# Substitutions in a nanobody designed against a bacterial HTH cro/C1-type domain-containing protein

Target sequence: MPKKNESIPLEHPGIFLEEEFLKPSNITAYRLAKDIGVTPMRISEILRGKRRISANTGLRLAKYFGMSEGYFIRLQAQYDMDKEKETLGKEIQEIKTISLTG

Starting nanobody, numbered sequentially like the target: QVQLQESGGGLEQAGDSLRLSCAASGLTSNFQGDGWFRQAPGKEREFVAYIFGISGRTYYTNSVKGRFTISRDNAKNTVYLQMNSLKPEDTAVYYCARAEEGLFTARESSFDYWGQGTQVTVSS

This is the structural model for those sequences.
């Protein structure tokens, strides 16, 4: 059986950004917004779990923190997928995979 | 490039304690993550513990929570696994692993570097 990854808690990307990037770096939400050229409201909403990390914001965050350009985009995508599976896991399992035998 | 070397494995009795070390060489990143995995004979390698870069937040698989503690000494570029209250079920080869970018899942494929492993054997 493949190794499940549920041992690391599923957190909203904003919590992850705050706890793993802002707090350890001693960077305020205001400073972050200013430094990456977005509104403070956008950052505040992300940190509070009210806004997704868009591709635009994710690229800016990745450059700012020296991460690969897709890092924050993948973080958001993984969260979205995991949240959806909590409610739709059974329905997805019932979808039949098409056969491409020819 | 990063090279990882585990040490500290051995033969212990149930209830004993043991500390594993993982010495890393090469470049470090403030937002890296480090972890321990283990593989018992005939089983798939499984996640044990993980510690984030500079935040130091930690995560553990349920079977070791409360008994094992992962920690890191950044000055020595070394990661530790303190294993208390050992059980025969903890018998495995223990591997340390590093991801250059801190992980939000504990999948093996997300780790960039792996050590050679150190054997821990716990007798009843």
């Amino acid at each position: 059986m493949p190794k499940k990854n549920e041992s690391i808690p599923l957190e909203h990307p904003g919590i992850f950004l705050e706890e793993e990037f802002l707090k350890p770096s001693n960077i305020t939400a205001y400073r972050l917004a200013k430094d990456i050229g977005v509104t403070p409201m956008r950052i505040s909403e992300i940190l509070r779990g009210k806004r997704r990390i868009s591709a635009n914001t994710g690229l800016r965050l990745a450059k700012y923190f020296g991460m690969s350009e897709g890092y924050f985009i993948r973080l958001q995508a993984q969260y979205d997928m995991d949240k959806e599976k909590e409610t739709l896991g059974k329905e997805i399992q019932e979808i039949k995979t098409i056969s491409l035998t020819g | 490039q990063v090279q990882l070397q585990e040490s500290g494995g051995g033969l212990e009795q149930a209830g004993d304690s043991l500390r594993l070390s993982c010495a890393a060489s090469g470049l470090t990143s403030n937002f890296q993550g480090d972890g321990w995995f283990r593989q018992a004979p005939g089983k798939e390698r499984e996640f044990v513990a993980y510690i984030f870069g500079i935040s130091g937040r930690t995560y553990y698989t349920n079977s070791v929570k409360g008994r094992f503690t992962i920690s890191r000494d950044n000055a020595k570029n070394t990661v530790y696994l303190q294993m208390n209250s050992l059980k025969p079920e903890d018998t495995a080869v223990y591997y340390c692993a590093r991801a250059e970018e801190g992980l939000f899942t504990a999948r093996e494929s997300s780790f960039d570097y792996w050590g050679q492993g150190t054997q821990v054997t716990v007798s009843s």

All structures and binding changes here were computed, not measured, and reflect how a predictive model judged each variant's interface.

## S55T, Y59P and E101V

In the nanobody's CDR2, S55 hydrogen-bonded to target E20, and Y59 lay against target I8 and P9. In CDR3, E101 touched target M67 and Y71, hydrogen-bonded to S68 and formed a salt bridge with R74.

The mutant was predicted to be very harmful to binding, so the starting design remained the current lead. In a shifted pose, T55 still bonded to E20, but P59 had no stable partner. V101 met target Y71, R74 and L75 without glutamate's side-chain bonds, a plausible part of the cost.

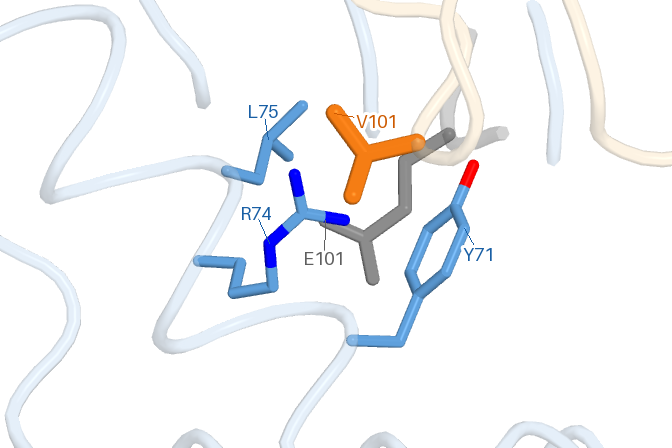
E101V near target Y71, R74 and L75, with the old binder overlaid on the new pose; old side chains are gray, new ones orange and target residues blue. These views use one predicted model apiece and draw its polar contacts as dashes; the text counts only contacts that most of the models share.

## R57E

CDR2 residue R57 formed salt bridges with target E11 and E20 and rested against E19. Reversing its charge was predicted to be very harmful. The bridges vanished, E57 sat near the similarly charged E20, and the nanobody moved. This acidic patch probably needs a positive partner.

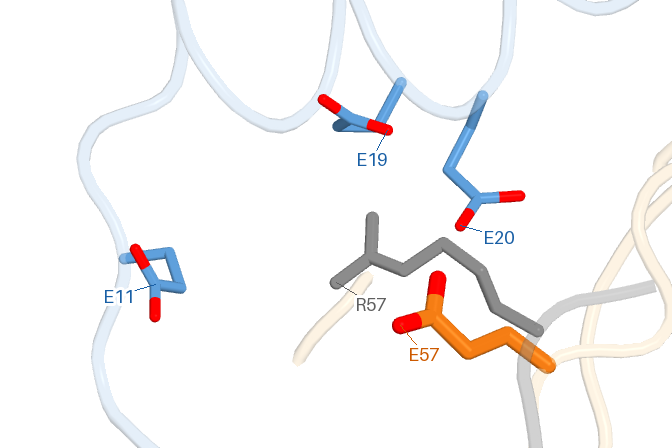
R57E beside target E11, E19 and E20.

## F104Y, T105S and A106T

In CDR3, F104 nestled among target F16, Y71, R74, L75 and Q78, while T105 touched Q78 and A106 touched I8.

Together the substitutions were predicted to be harmful. The pose changed, with Y104 lying against target I8, E11 and F16, S105 only grazing the target, and T106 staying on I8. Tyrosine's hydroxyl may fit poorly in the largely nonpolar site that held phenylalanine, though its effect was not isolated.

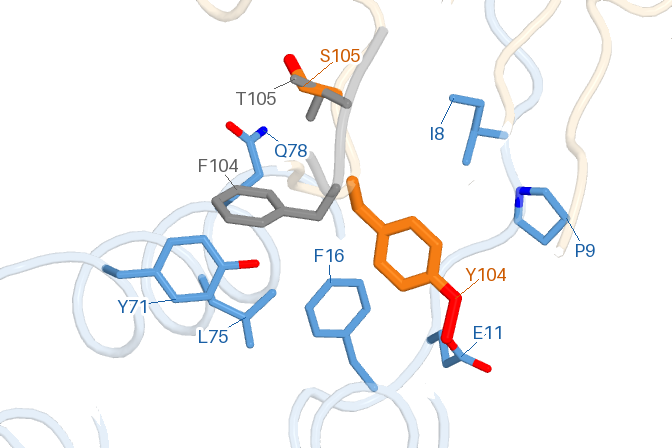
F104Y and T105S with target I8, E11, F16, Y71, L75 and Q78.

## F31V and Y50F

CDR1 residue F31 covered a hydrophobic patch of target F21, F65 and M67, and CDR2 residue Y50 touched target I8. This pair was predicted to be harmful. The nanobody shifted, and neither new residue held a steady contact. Valine was probably too short to span the patch, although losing the hydroxyl of Y50 could also have mattered.

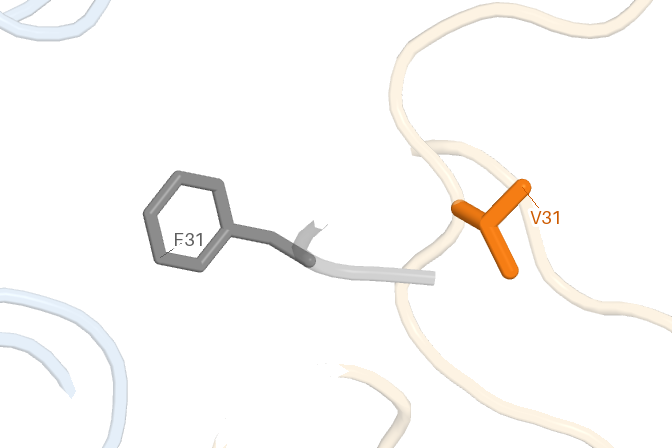
F31V, with the old binder overlaid on the new pose and no target residue near enough to draw.

## F31G and S55N

This mutant removed the nanobody ring that covered target F21, F65 and M67, and enlarged the serine bonded to target E20. The combination was predicted to be very harmful. No reliable pose emerged, so new contacts could not be assigned. The loss of hydrophobic burial was one possible cause.

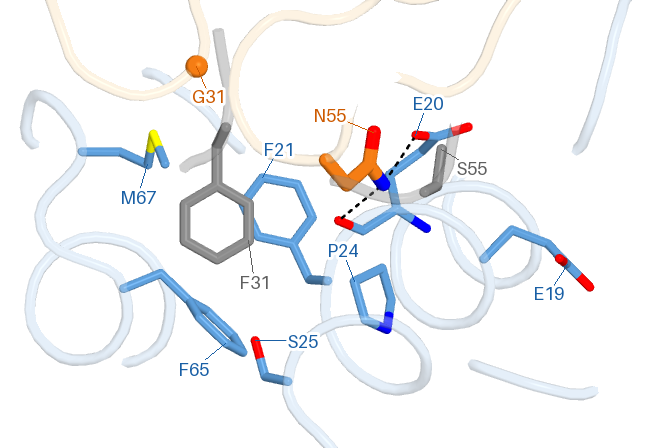
S55N and F31G with target E19, E20, F21, P24, F65 and M67.

## G102P and A106T

In CDR3, G102 offered only a backbone hydrogen bond to target Y71, and A106 touched target I8. These substitutions were predicted to be helpful, and the mutant became the current lead.

P102 kept the backbone bond and set its ring against target F16, F21 and Y71. T106 stayed on I8 and hydrogen-bonded to the backbone of target E6, while nanobody F104 gained a backbone bond with I8. Proline may have filled aromatic space and stiffened the loop. Credit could not be divided, however, and A106T had also appeared in an unfavorable mutant.

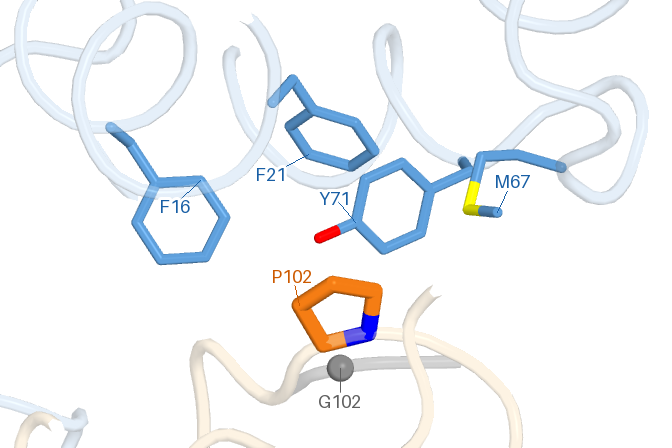
G102P among target F16, F21, M67 and Y71.

## E101L and F104V

Nanobody E101 supplied polar bonds to target S68 and R74, and F104 lay along the helix carrying Y71, R74, L75 and Q78. Replacing both was predicted to be very harmful.

In the altered pose, L101 touched only R74, and V104 merely brushed target P9, L10 and E11. The aliphatic replacements apparently reproduced neither the charge pairing nor the broad aromatic contact.

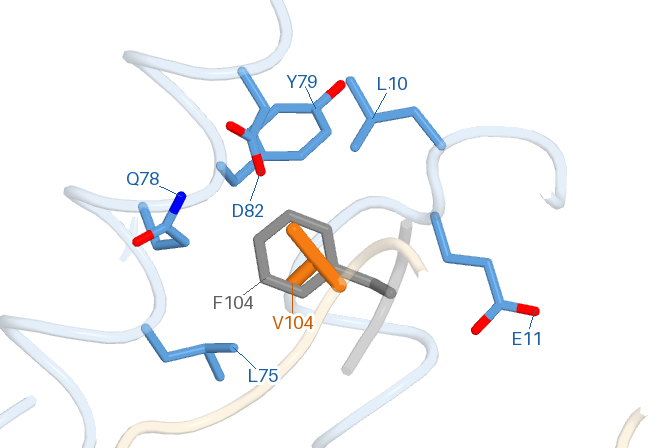
F104V with target L10, E11, L75 and Q78, the old binder overlaid on the new pose.

## S55F

The hydroxyl of nanobody S55 hydrogen-bonded to target E20. Phenylalanine in its place was predicted to be harmful. The ring leaned on target P24, the pose moved, and nanobody F31 lost target F65. A new hydrophobic contact seemingly could not make up for removing a small polar partner of the glutamate.

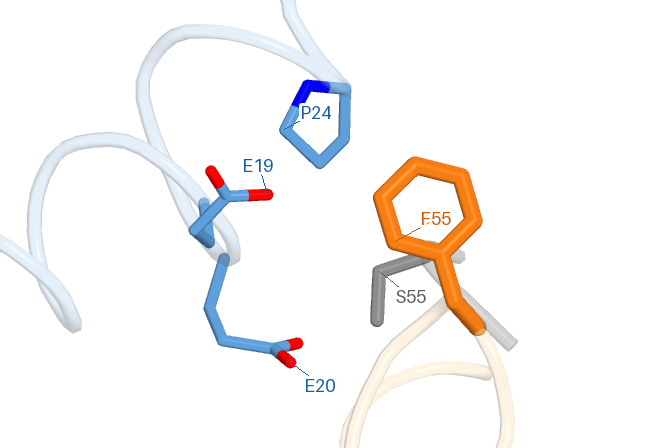
S55F near target E19, E20 and P24.

## F31N, E101R and T106I

Nanobody F31 occupied the target's F21 patch, E101 paired with target R74, and T106 touched I8 and bonded to the backbone of E6. The prediction for this mutant was harmful.

N31 made no lasting contact, R101 only skimmed target M67, and I106 kept I8 but lost the E6 bonds. Each substitution removed an interaction, and arginine was probably a poor partner for the positive R74.

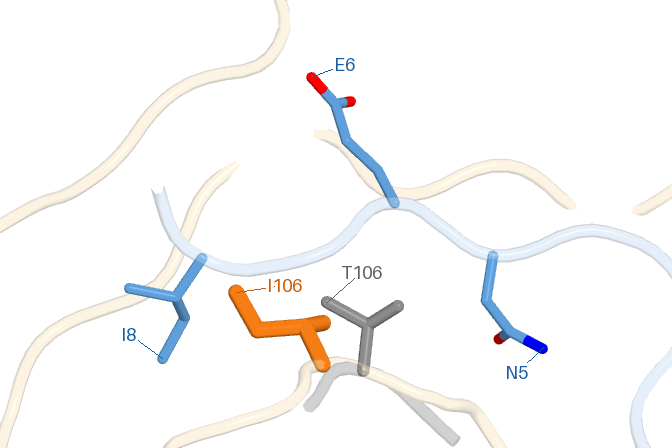
T106I beside target N5, E6 and I8.

## F31D and Y59R

In the current lead, F31 still covered target F21, F65 and M67, and Y59 touched target I8. Changing both was predicted to be harmful. R59 reached I8 and P9, whereas D31 had no consistent partner. Uncovering the hydrophobic patch seemed the likelier cost, since a short, charged side chain is ill suited to it.

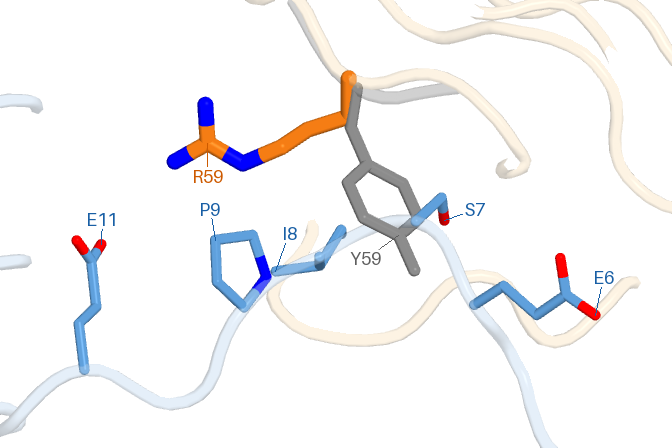
Y59R with target E6, S7, I8, P9 and E11.

## F52Y and S55Y

In CDR2, F52 rested against target F16 and E20, and S55 bonded to E20. Tyrosines at both positions were predicted to be very harmful.

The nanobody repositioned, leaving Y52 on target I8 and Y55 only glancing off the E19 to P24 stretch. Nanobody R57 lost its salt bridge to target E11. The added bulk may have crowded the area around E20.

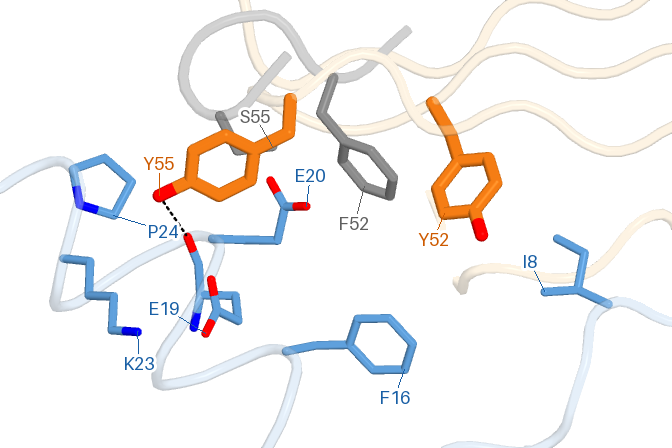
S55Y and F52Y with target I8, F16, E19, E20, K23 and P24.

## L103I

CDR3 residue L103 lay against target I8. Its isomer isoleucine was predicted to be helpful, and this mutant took over as the current lead.

I103 touched the same residue. Elsewhere, nanobody E101 settled against target S68, while R57 lost its bridge to E11. These contacts did not clearly explain the gain, though branching nearer the backbone may have suited the loop's shape.

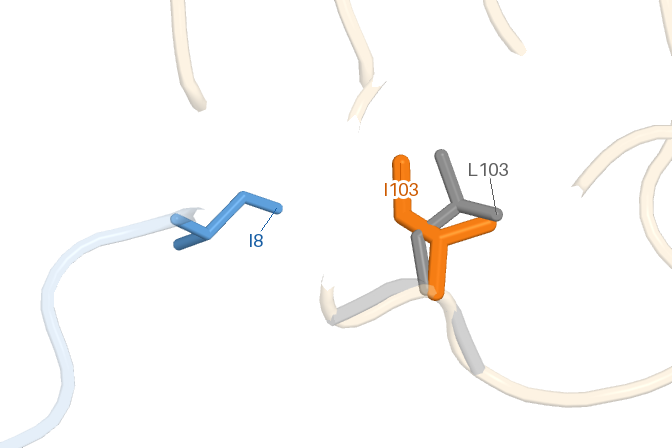
L103I against target I8.

## F31R and F52W

Nanobody F31 touched target F21, F65 and M67, and F52 now touched I8, F16 and E20. This double substitution was predicted to be very harmful.

R31 kept F21 and M67 but missed F65, and W52 kept F16 and E20. Nanobody P102 lost both F16 and F21, and R107 came near the positive target K85. A charge on the hydrophobic patch or a larger ring nearby may have disturbed the fit of CDR3.

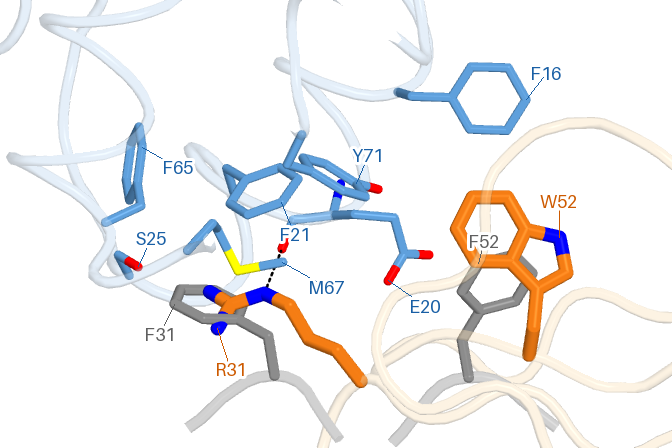
F31R and F52W with target F16, E20, F21, F65, M67 and Y71.

## E101W

Nanobody E101 touched target M67, S68 and Y71, with hydrogen bonds to S68 and a salt bridge to R74. Tryptophan here was predicted to be very harmful.

W101 lay against Y71 and R74 but made none of those bonds. The pose shifted, and nanobody P102 lost its backbone bond to Y71. This single substitution suggested that glutamate's charge and size mattered, consistent with the mutants carrying valine, leucine or arginine there.

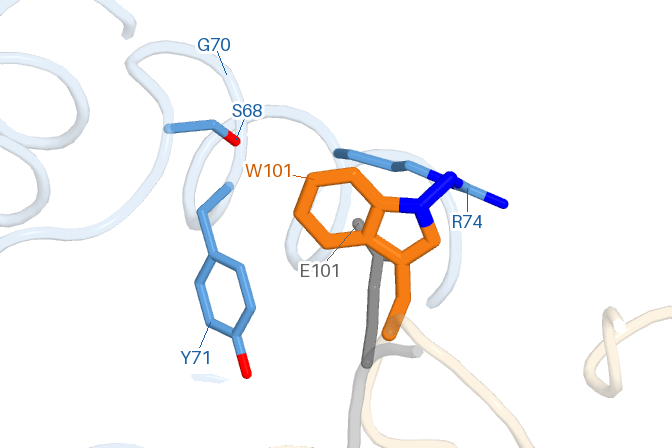
E101W near target S68, Y71 and R74, with the old binder overlaid on the new pose.

## Q32Y, F52S and I54L

CDR1 residue Q32 had no regular target contact. In CDR2, F52 touched target I8, F16 and E20, and I54 touched P24. The three substitutions were predicted to be helpful, making this mutant the current lead.

S52 hydrogen-bonded to E20, L54 stayed on P24, and Y32 made no steady contact. Nanobody R57 regained its bridge to target E11, although T106 lost its side-chain bond to E6. A small hydroxyl may suit E20 better than a ring, in keeping with the tyrosine and tryptophan mutants at position 52, but serine was never tested alone.

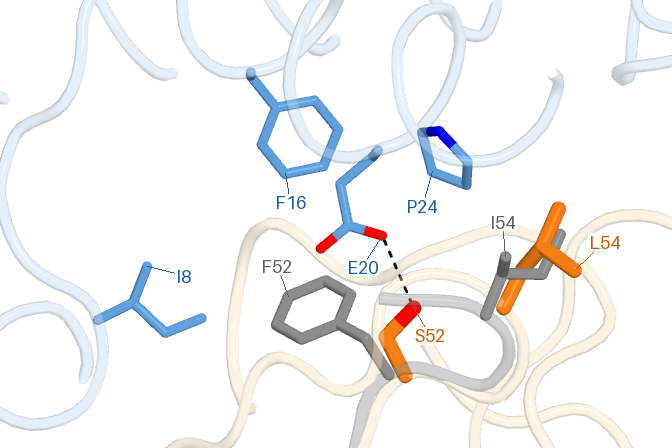
F52S and I54L with target I8, F16, E20 and P24.

## F31I, E101V and F104Y

Nanobody F31 covered the target's F21 patch, E101 bonded to S68 and R74, and F104 sat among F16, Y71, R74, L75 and Q78. Altering all three was predicted to be very harmful.

In a displaced pose, I31 missed F65, V101 touched Y71, R74 and L75 without a salt bridge, and Y104 lay by E11 and F16. New hydrogen bonds from nanobody S29 and N30 apparently could not offset these losses.

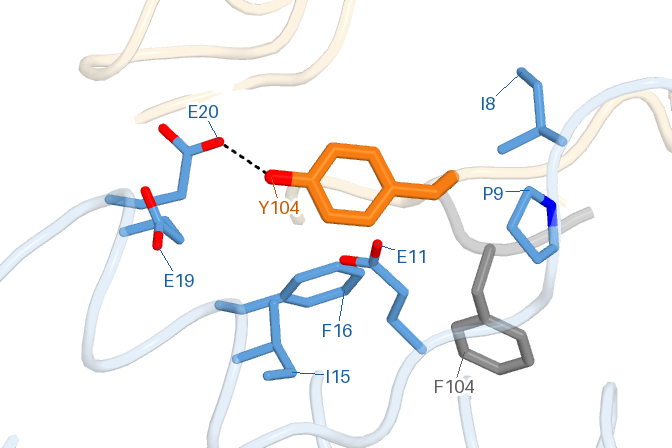
F104Y with target I8, E11, F16 and E20, the old binder overlaid on the new pose.

## What the target wants from a binder

The best design carried Q32Y, F52S, I54L, G102P, L103I and A106T. Its interface was modelled with confidence and predicted to be far better than the starting one.

Final sequence: QVQLQESGGGLEQAGDSLRLSCAASGLTSNFYGDGWFRQAPGKEREFVAYISGLSGRTYYTNSVKGRFTISRDNAKNTVYLQMNSLKPEDTAVYYCARAEEPIFTTRESSFDYWGQGTQVTVSS

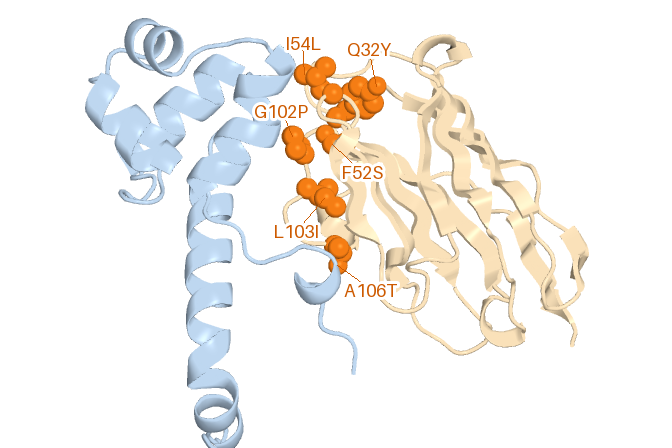
The whole final complex, with the target pale blue, the binder pale orange and side chains that differ from the start shown as orange spheres.

The predictions favored two charged anchors on the nanobody: R57 against target E11 and E20, and E101 against S68 and R74. Small hydroxyl side chains at 52 and 55 suited target E20. Single substitutions supported keeping R57, E101 and S55.

They also favored phenylalanine at 31, over target F21, F65 and M67, and at 104, between F16 and the Y71 to Q78 helix. Every mutant that replaced either ring fared worse, though always with other substitutions present. The preferred design also placed P102 against target F16 and F21, L54 against P24, and I103 and T106 against I8.

The predictions argued against reversing either anchor's charge, putting a hydrophobic residue at 101, adding bulk at 52 or 55, or exchanging either phenylalanine, even for tyrosine at 104.